# Shaping a nanobody against QacR

QacR is a bacterial helix-turn-helix transcriptional regulator that represses the gene for a multidrug efflux pump. The site considered here is formed mostly by helices, with some adjoining loops, and it mixes aromatic and aliphatic side chains with amides and glutamates.

Target sequence: MNLKDKILGVAKELFIKNGYNATTTGEIVKLSESSKGNLYYHFKTKENLFLEILNIEESKWQEQWKKEQIKCKTNREKFYLYNELSLTTEYYYPLQNAIIEFYTEYYKTNSINEKMNKLENKYIDAYHVIFKEGNLNGEWCINDVNAVSKIAANAVNGIVTFTHEQNINERIKLMNKFSQIFLNGLSK

The binder is a nanobody, a single antibody domain whose framework supports the loops CDR1, CDR2 and CDR3.

Starting sequence: QVQLQESGGGLVQPGGSLRLSCAASGFFVRYGWMYWVRQAPEKGLEWVSTIKPGDGTTYYKDSVKGRFTVSRDNAKNTLYLQMNSLKPEDAAQYYCATMQYVGGYPRVYRGQGTQVTVSS

Here is the predicted structure of the unmutated complex.
Amino acid sequence: MNLKDKILGVAKELFIKNGYNATTTGEIVKLSESSKGNLYYHFKTKENLFLEILNIEESKWQEQWKKEQIKCKTNREKFYLYNELSLTTEYYYPLQNAIIEFYTEYYKTNSINEKMNKLENKYIDAYHVIFKEGNLNGEWCINDVNAVSKIAANAVNGIVTFTHEQNINERIKLMNKFSQIFLNGLSK
Amino acid sequence: QVQLQESGGGLVQPGGSLRLSCAASGFFVRYGWMYWVRQAPEKGLEWVSTIKPGDGTTYYKDSVKGRFTVSRDNAKNTLYLQMNSLKPEDAAQYYCATMQYVGGYPRVYRGQGTQVTVSS
Repeated sequence: MNLKDKILGVAKELFIKNGYNATTTGEIVKLSESSKGNLYYHFKTKENLFLEILNIEESKWQEQWKKEQIKCKTNREKFYLYNELSLTTEYYYPLQNAIIEFYTEYYKTNSINEKMNKLENKYIDAYHVIFKEGNLNGEWCINDVNAVSKIAANAVNGIVTFTHEQNINERIKLMNKFSQIFLNGLSK
Repeated sequence: QVQLQESGGGLVQPGGSLRLSCAASGFFVRYGWMYWVRQAPEKGLEWVSTIKPGDGTTYYKDSVKGRFTVSRDNAKNTLYLQMNSLKPEDAAQYYCATMQYVGGYPRVYRGQGTQVTVSS
């Protein structure tokens, strides 16, 4: 495990245990057996370190998707599967408490909003790939792939959020119904 | 528009109790991740408690576990924090907050807060 990864691991555990604001770079350096200079070299700030941890957590979702999509023969199948996986890997992780502190403290900062928007793009990019490849393969004919990707991402997140109380089988059935209706709308 | 309004703060003696309220509009608290956070004068923002959308599972910072209870009234669209056995270290401005998805990524909204003062 290289020193950068050790700093990230220690910092993540401290953010989970103590929250964002109570965790200091001095504490991170001490427990990772690193130096302030090494932390600065890799991350510059505690803010950037936290954002990198969030990026890594988002990347775990994308790695799962990369493995699962091998089972799909068409982009239609990828759309159904990706939406279903959003239900079973719903965004909840131990960092939510640190996230709420971070956002509430920095809510008014435009640079933070831009960095967080970069994390958002990872979810939209998966839809962009699916829809662009479907165009190339003749599965549909979408003129504005960016807009359709944003619509799909927002609709899926709405279903994930607002069906939270339903059992998983009911949620999957509803998500599959959404996927069917959405893709049928693209067949024009 | 998402709006949150806290109330119920005040002055209380150590060992006393307070109940904070957070009236929500622009969304339904039943479907939101709802949070209480606080800020003491010499400290940064500190997460206190969470109530999960749907089933209402609750989470607490260790230092308040067993003393504080978060709850919600979905019909009144209101979040509550029952604070018992208050300590001087609990004195802070208390904020209620929610996390909403905008374009697939969470955004946080909070109210203006309510002051809790604990003095002997």

Residues are numbered sequentially along each chain, not by an antibody scheme. At the outset, the binder's Tyr35, Val37, Trp47, Ala97 and Val108 gather around QacR Ile100. CDR1 and CDR2 meet the target's Phe162, His164 and Glu165, while CDR3 reaches its Tyr103, Leu119 and Glu120.

Each round makes replacements in the template, the best design so far, and is judged against it. All structures and changes in binding are computed predictions, not measurements.

1. Y35V+P53T scores far below the template. The binder's Tyr35 had rested on QacR Ile100, while its Pro53 lay against QacR His164 and hydrogen-bonded to it through the backbone. The variant cannot be placed reliably on the target, and the loss cannot be assigned to either replacement alone.

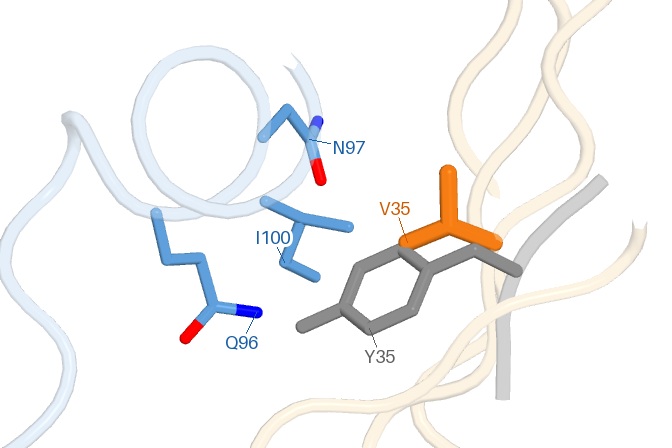
Y35V beside QacR Gln96, Asn97 and Ile100, with the old side chain in gray, the new one in orange and target residues in blue. Each close-up shows one of several predicted models, with close polar atoms joined by dashes; a bond that most other predictions lack is treated as absent in the text.

2. Y31F+V108M is predicted to destabilize the complex greatly. In the template, Tyr31 of CDR1 meets QacR Phe162, and Val108 of CDR3 fits against QacR Ile100 and Tyr103. No dependable binding geometry emerges, so it is unclear whether the missing hydroxyl or the longer methionine matters more.

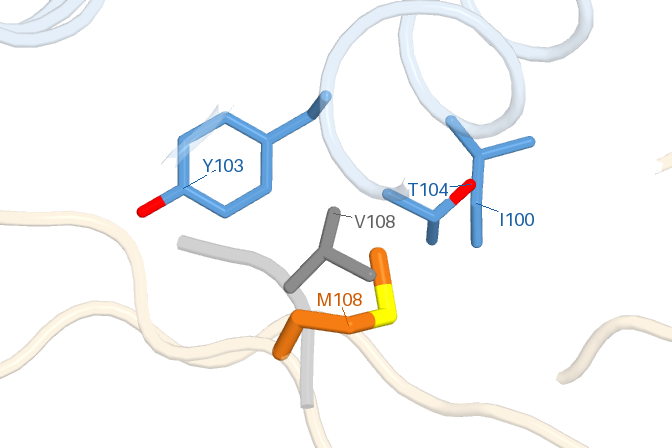
V108M with QacR Ile100, Tyr103 and Thr104.

3. With K52Y+G103R, the design scores far below the template. Binder Lys52 had touched QacR His164, and the backbone of binder Gly103 had hydrogen-bonded to QacR Asn154. Arginine may need room that glycine does not, but the variant's placement is uncertain and the tyrosine could also be responsible.

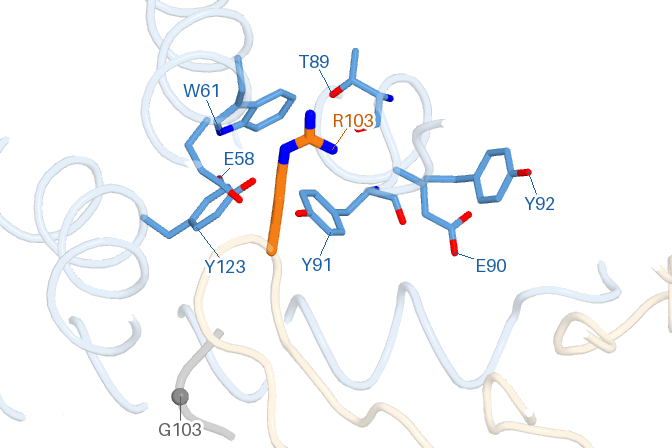
G103R, laid onto the earlier design's pose, among QacR Glu58, Trp61, Tyr92 and Tyr123.

4. G54N+P106I is predicted to stabilize the complex and becomes the template. In CDR2, Gly54 only grazed QacR His164 and Glu165, whereas Asn54 settles against that glutamate. In CDR3, Ile106 exchanges the proline's backbone hydrogen bond to QacR Tyr103 for packing against the same residue. The binder shifts, bringing its Gln100 onto target Thr161 and its Val102 onto target Tyr123 and Asn157. Broader packing plausibly explains the gain, which belongs to the pair.

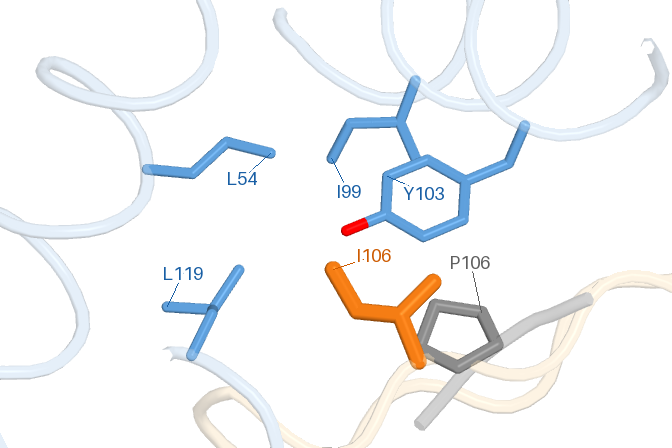
P106I near QacR Leu54, Ile99, Tyr103 and Leu119.

5. Y35N scores far below the new template. Binder Tyr35 here both covers QacR Ile100 and hydrogen-bonds to QacR Gln96, and asparagine keeps only the first contact. The binder's Trp47, Gln100 and Tyr105 also lose packing on target Ile100, Thr161 and Asn154, respectively. Tyrosine seems to offer a combination of bulk and polar reach that a short amide lacks.

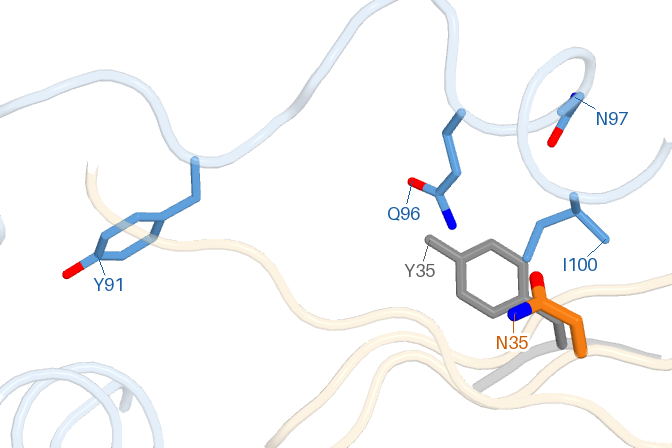
Y35N with QacR Tyr91, Gln96, Asn97 and Ile100.

6. V102P is predicted to destabilize the complex. The binder's valine had nestled among QacR Tyr123, Asn157 and Val160, but proline merely brushes the target's Asn154 and Asn157. The binder moves, gaining some CDR3 hydrogen bonds and losing others. That exchange apparently does not repay the lost packing.

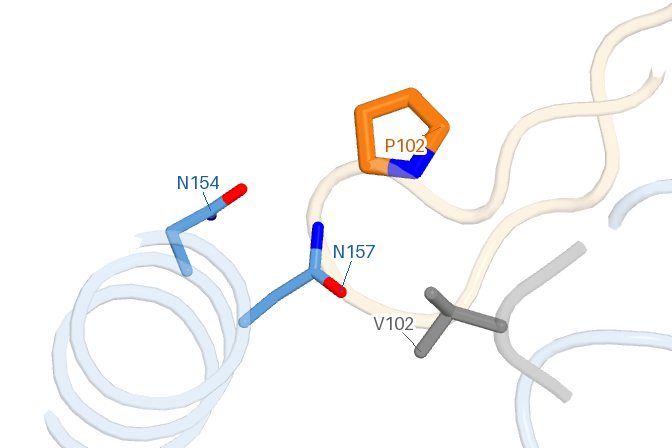
V102P near QacR Asn154 and Asn157, with the old binder laid onto the new pose.

7. For Y35L+P53L, a large destabilization is predicted. The replacements disturb the binder's Tyr35, on QacR Gln96 and Ile100, and its Pro53, on QacR His164, and no trustworthy model of the complex results. Leucine cannot supply tyrosine's hydrogen bond, although that effect is not separated from the change in CDR2.

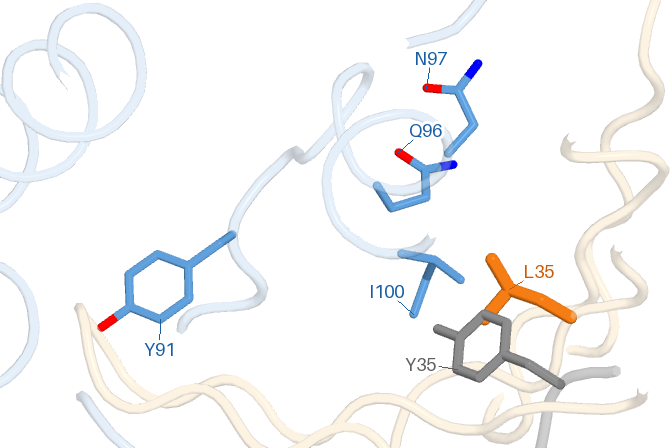
Y35L beside QacR Tyr91, Gln96, Asn97 and Ile100.

8. G104P scores far above the template and is carried forward. The glycine's backbone hydrogen bond to QacR Glu58 gives way to a proline ring lying against QacR Trp61 and Tyr123. As the binder repositions, its Val37 meets target Thr104, its Val102 meets target Glu120, and its Tyr101 backbone bonds to target Asn157, while some other contacts lapse. Proline pairs well with aromatic faces and restricts the backbone, so it may both fill this patch and steady CDR3.

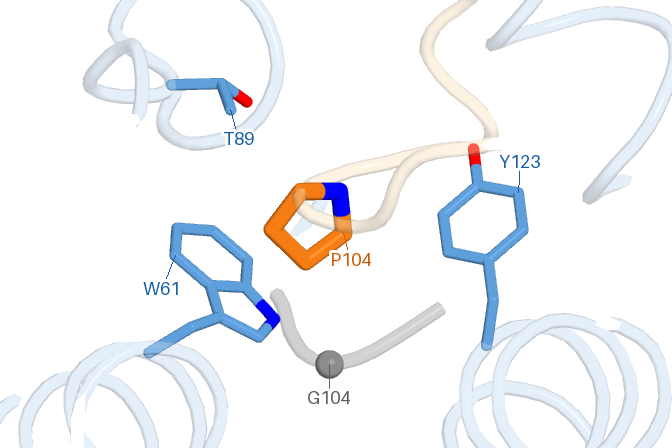
G104P with QacR Trp61, Thr89 and Tyr123, the old binder laid onto the new pose.

9. Y105F scores about level with the template, which is retained. Binder Tyr105 lies against QacR Glu58, Leu119, Lys122 and Tyr123 and hydrogen-bonds to QacR Gln62. Phenylalanine gives up that bond but contacts target Glu58, Trp61, Gln62 and Leu119. Elsewhere, binder Trp33 gains contact with QacR His164, and binder Tyr101 loses its bond to QacR Asn157. The hydroxyl appears dispensable while the ring remains.

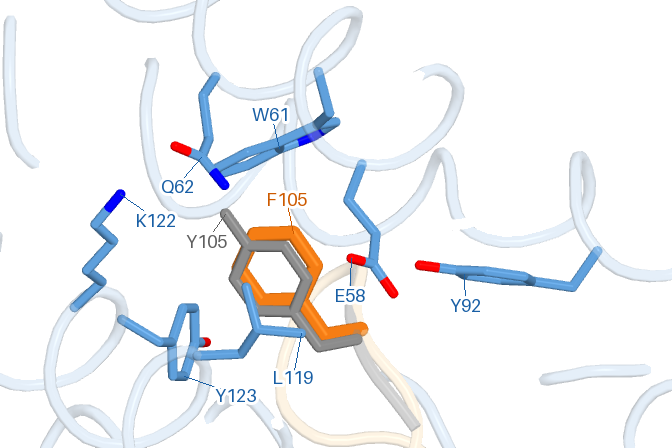
Y105F among QacR Glu58, Trp61, Gln62, Leu119, Lys122 and Tyr123.

10. V108T is predicted to destabilize the complex severely. Threonine resembles valine in shape and still touches QacR Ile100 and Tyr103, but binder Arg107 loses its hydrogen bond to the backbone of QacR Met116. The contacts change little for so large an effect, and a likely further cost is the burial of a hydroxyl among hydrophobic neighbors.

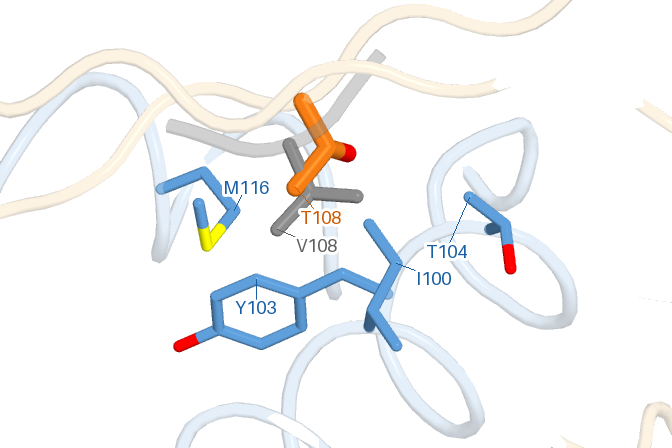
V108T beside QacR Ile100, Tyr103, Thr104 and Met116.

11. A97V+V102M scores below the template. Both larger side chains keep their partners, QacR Ile100 for binder position 97 and QacR Glu120 and Tyr123 for position 102. Despite new contacts elsewhere, binder Val37 leaves target Ile100, and binder Arg107 loses its bond to target Met116. Extra bulk at either position may displace useful neighbors.

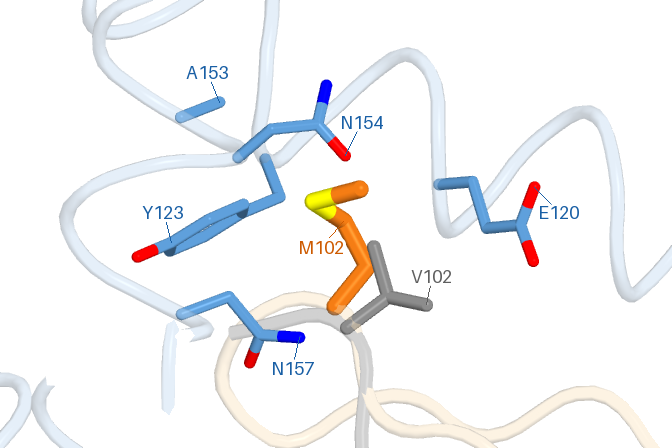
V102M near QacR Glu120, Tyr123, Asn154 and Asn157.

12. The pair M99Y+R107Q is predicted to destabilize the complex. Tyrosine preserves the methionine's contacts with QacR Gln96, Ile99 and Ile100. Glutamine keeps the arginine's hold on QacR Met116, but not its hydrogen bond to target Asn117 or its salt bridge with target Glu120. Loss of the charge is a reasonable explanation, though the tyrosine may contribute.

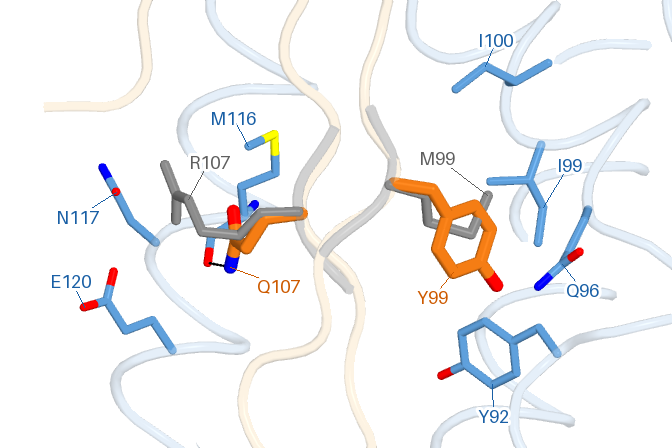
M99Y+R107Q with QacR Gln96, Ile99, Ile100, Met116, Asn117 and Glu120.

13. Y109R scores below the template. Both the old and the new side chain make only glancing contact with QacR Tyr107, so direct interactions do not explain the result. Binder Arg107 again loses its bond to the backbone of QacR Met116, suggesting an indirect effect on CDR3.

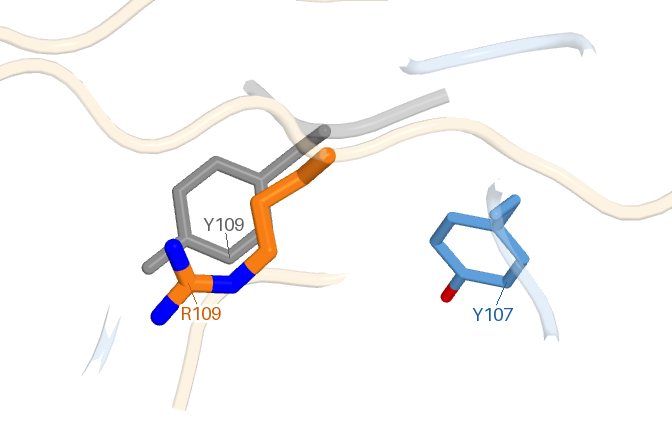
Y109R next to QacR Tyr107.

14. R30G+V102P brings a large predicted destabilization. Glycine removes the salt bridge between binder Arg30 and QacR Glu165, and binder position 102 moves from target Glu120 and Tyr123 to target Asn157 and Val160. The shifted binder gains hydrogen bonds to QacR Asn97, but its Pro104 leaves QacR Trp61, among other losses. Since V102P was unfavorable alone in round 6, the salt bridge cannot be assumed to account for the drop.

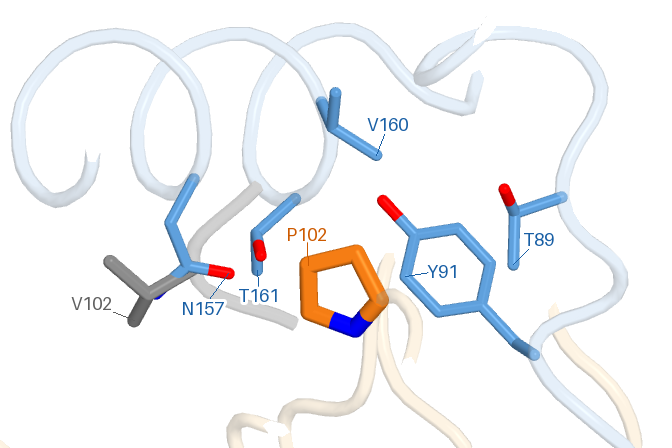
V102P near QacR Asn157, Val160 and Thr161, with the old binder laid onto the new pose.

15. A97W scores far below the template. The binder's small Ala97 sits directly against QacR Ile100, and with tryptophan there the complex has no reliable predicted arrangement. An indole probably cannot fit in a cluster already crowded with binder side chains.

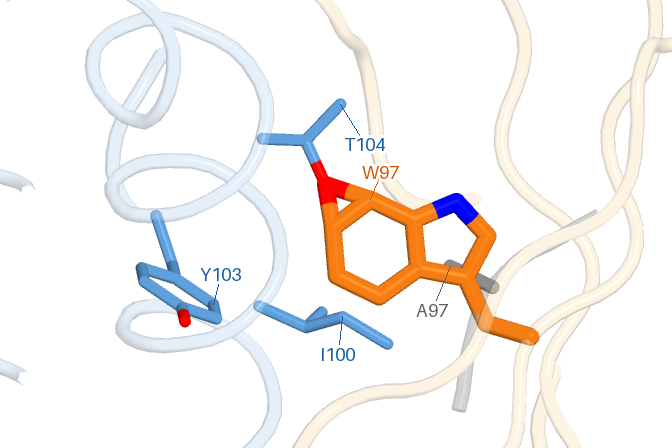
A97W with QacR Ile100, Tyr103 and Thr104.

16. Y35H+G103R is predicted to destabilize the complex greatly. The template's Tyr35 engages QacR Gln96 and Ile100, and its Gly103 backbone bonds to QacR Asn157. The variant's position is too uncertain for new contacts to be read. The result agrees with earlier losses involving these positions but does not separate their effects.

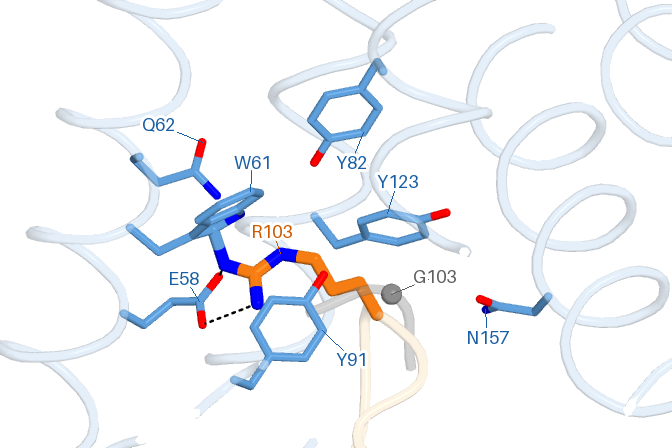
G103R among QacR Glu58, Trp61, Gln62, Tyr123 and Asn157.

17. With Y105D+Y109W, the design scores below the template. Aspartate keeps the tyrosine's contact with QacR Tyr123 but gives up its others and lies against QacR Glu120, where like charges may repel. Binder Trp109 only skims QacR Tyr107, as its predecessor did. Some packing is gained elsewhere, while the backbones of binder Tyr101 and Gly103 lose their bonds to target Asn157.

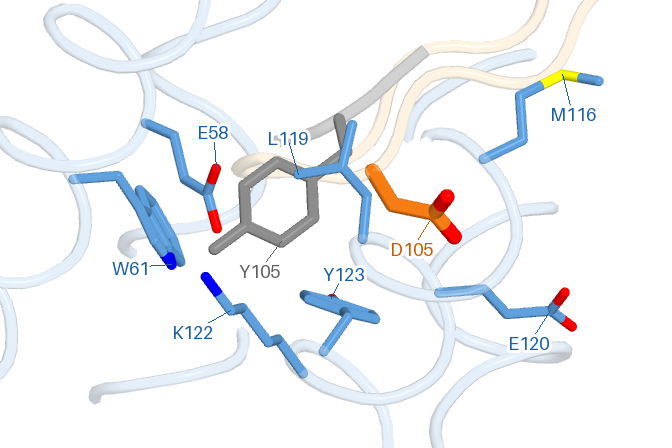
Y105D near QacR Glu58, Leu119, Glu120, Lys122 and Tyr123.

18. D55R+Y101I is predicted to stabilize the complex and becomes the template. Binder Asp55 had no lasting partner, whereas arginine lies against QacR Glu165, which its charge should suit. Binder Ile101 trades the tyrosine's backbone bond to QacR Asn157 for packing on QacR Tyr92 and Tyr93 and a backbone bond to the latter. The binder's Lys52 and Thr57 also engage target Glu165 as its Asn54 withdraws, and its Trp33 meets target His164. Either replacement, or both, may supply the gain.

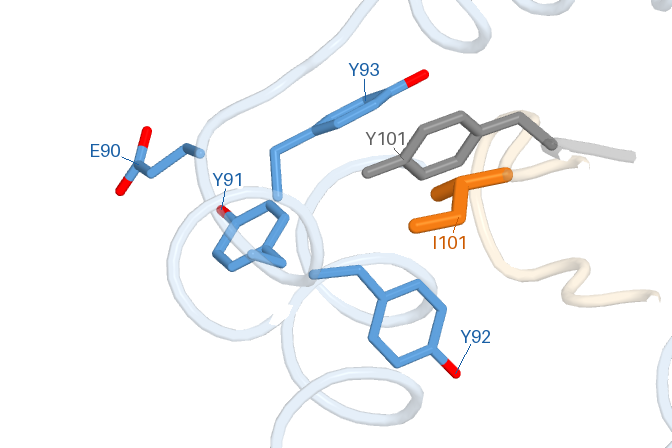
Y101I beside QacR Glu90, Tyr91, Tyr92 and Tyr93.

The best design overall carries G54N+D55R+Y101I+G104P+P106I. It scores far above the starting design, and its interface is predicted with confidence.

Final sequence: QVQLQESGGGLVQPGGSLRLSCAASGFFVRYGWMYWVRQAPEKGLEWVSTIKPNRGTTYYKDSVKGRFTVSRDNAKNTLYLQMNSLKPEDAAQYYCATMQIVGPYIRVYRGQGTQVTVSS

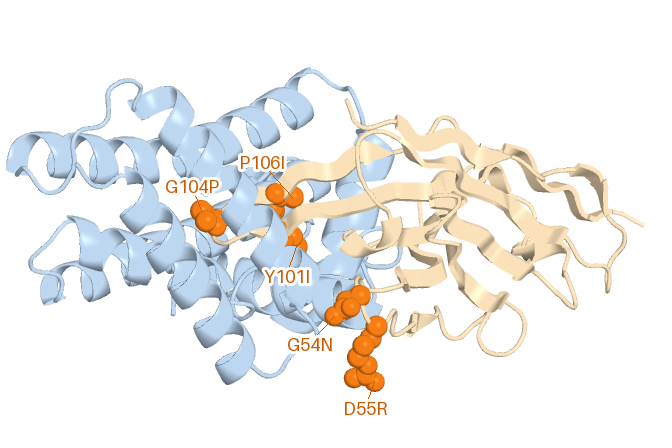
The whole final complex, with QacR in pale blue, the binder in pale orange and side chains that differ from the start as orange spheres.

The predictions favor a binder that encloses QacR Ile100 in a close-fitting, largely hydrophobic cluster, formed by its Tyr35, Val37, Trp47, Met99 and Val108. Single replacements support tyrosine at binder position 35, where it also reaches target Gln96, a small residue at nearby position 97, and nonpolar valine at 108.

In CDR3, they favor nonpolar side chains against the target's aromatic rings. Binder Pro104, on QacR Trp61 and Tyr123, is the clearest case. The binder's Ile101 and Ile106 fit the pattern, although each arrived with another replacement. Valine is preferred to proline at binder position 102, and either tyrosine or phenylalanine serves at 105. Positive charge appears welcome near the target's glutamates, with binder Arg107 at QacR Glu120 and binder Arg55 at QacR Glu165, though this evidence comes from paired replacements.

The predictions disfavor a short amide at binder position 35, great bulk at 97, proline at 102, a hydroxyl at 108 and arginine at 109. Less directly, they argue against arginine in place of the binder's Gly103, aspartate at 105 and loss of the charge at 107.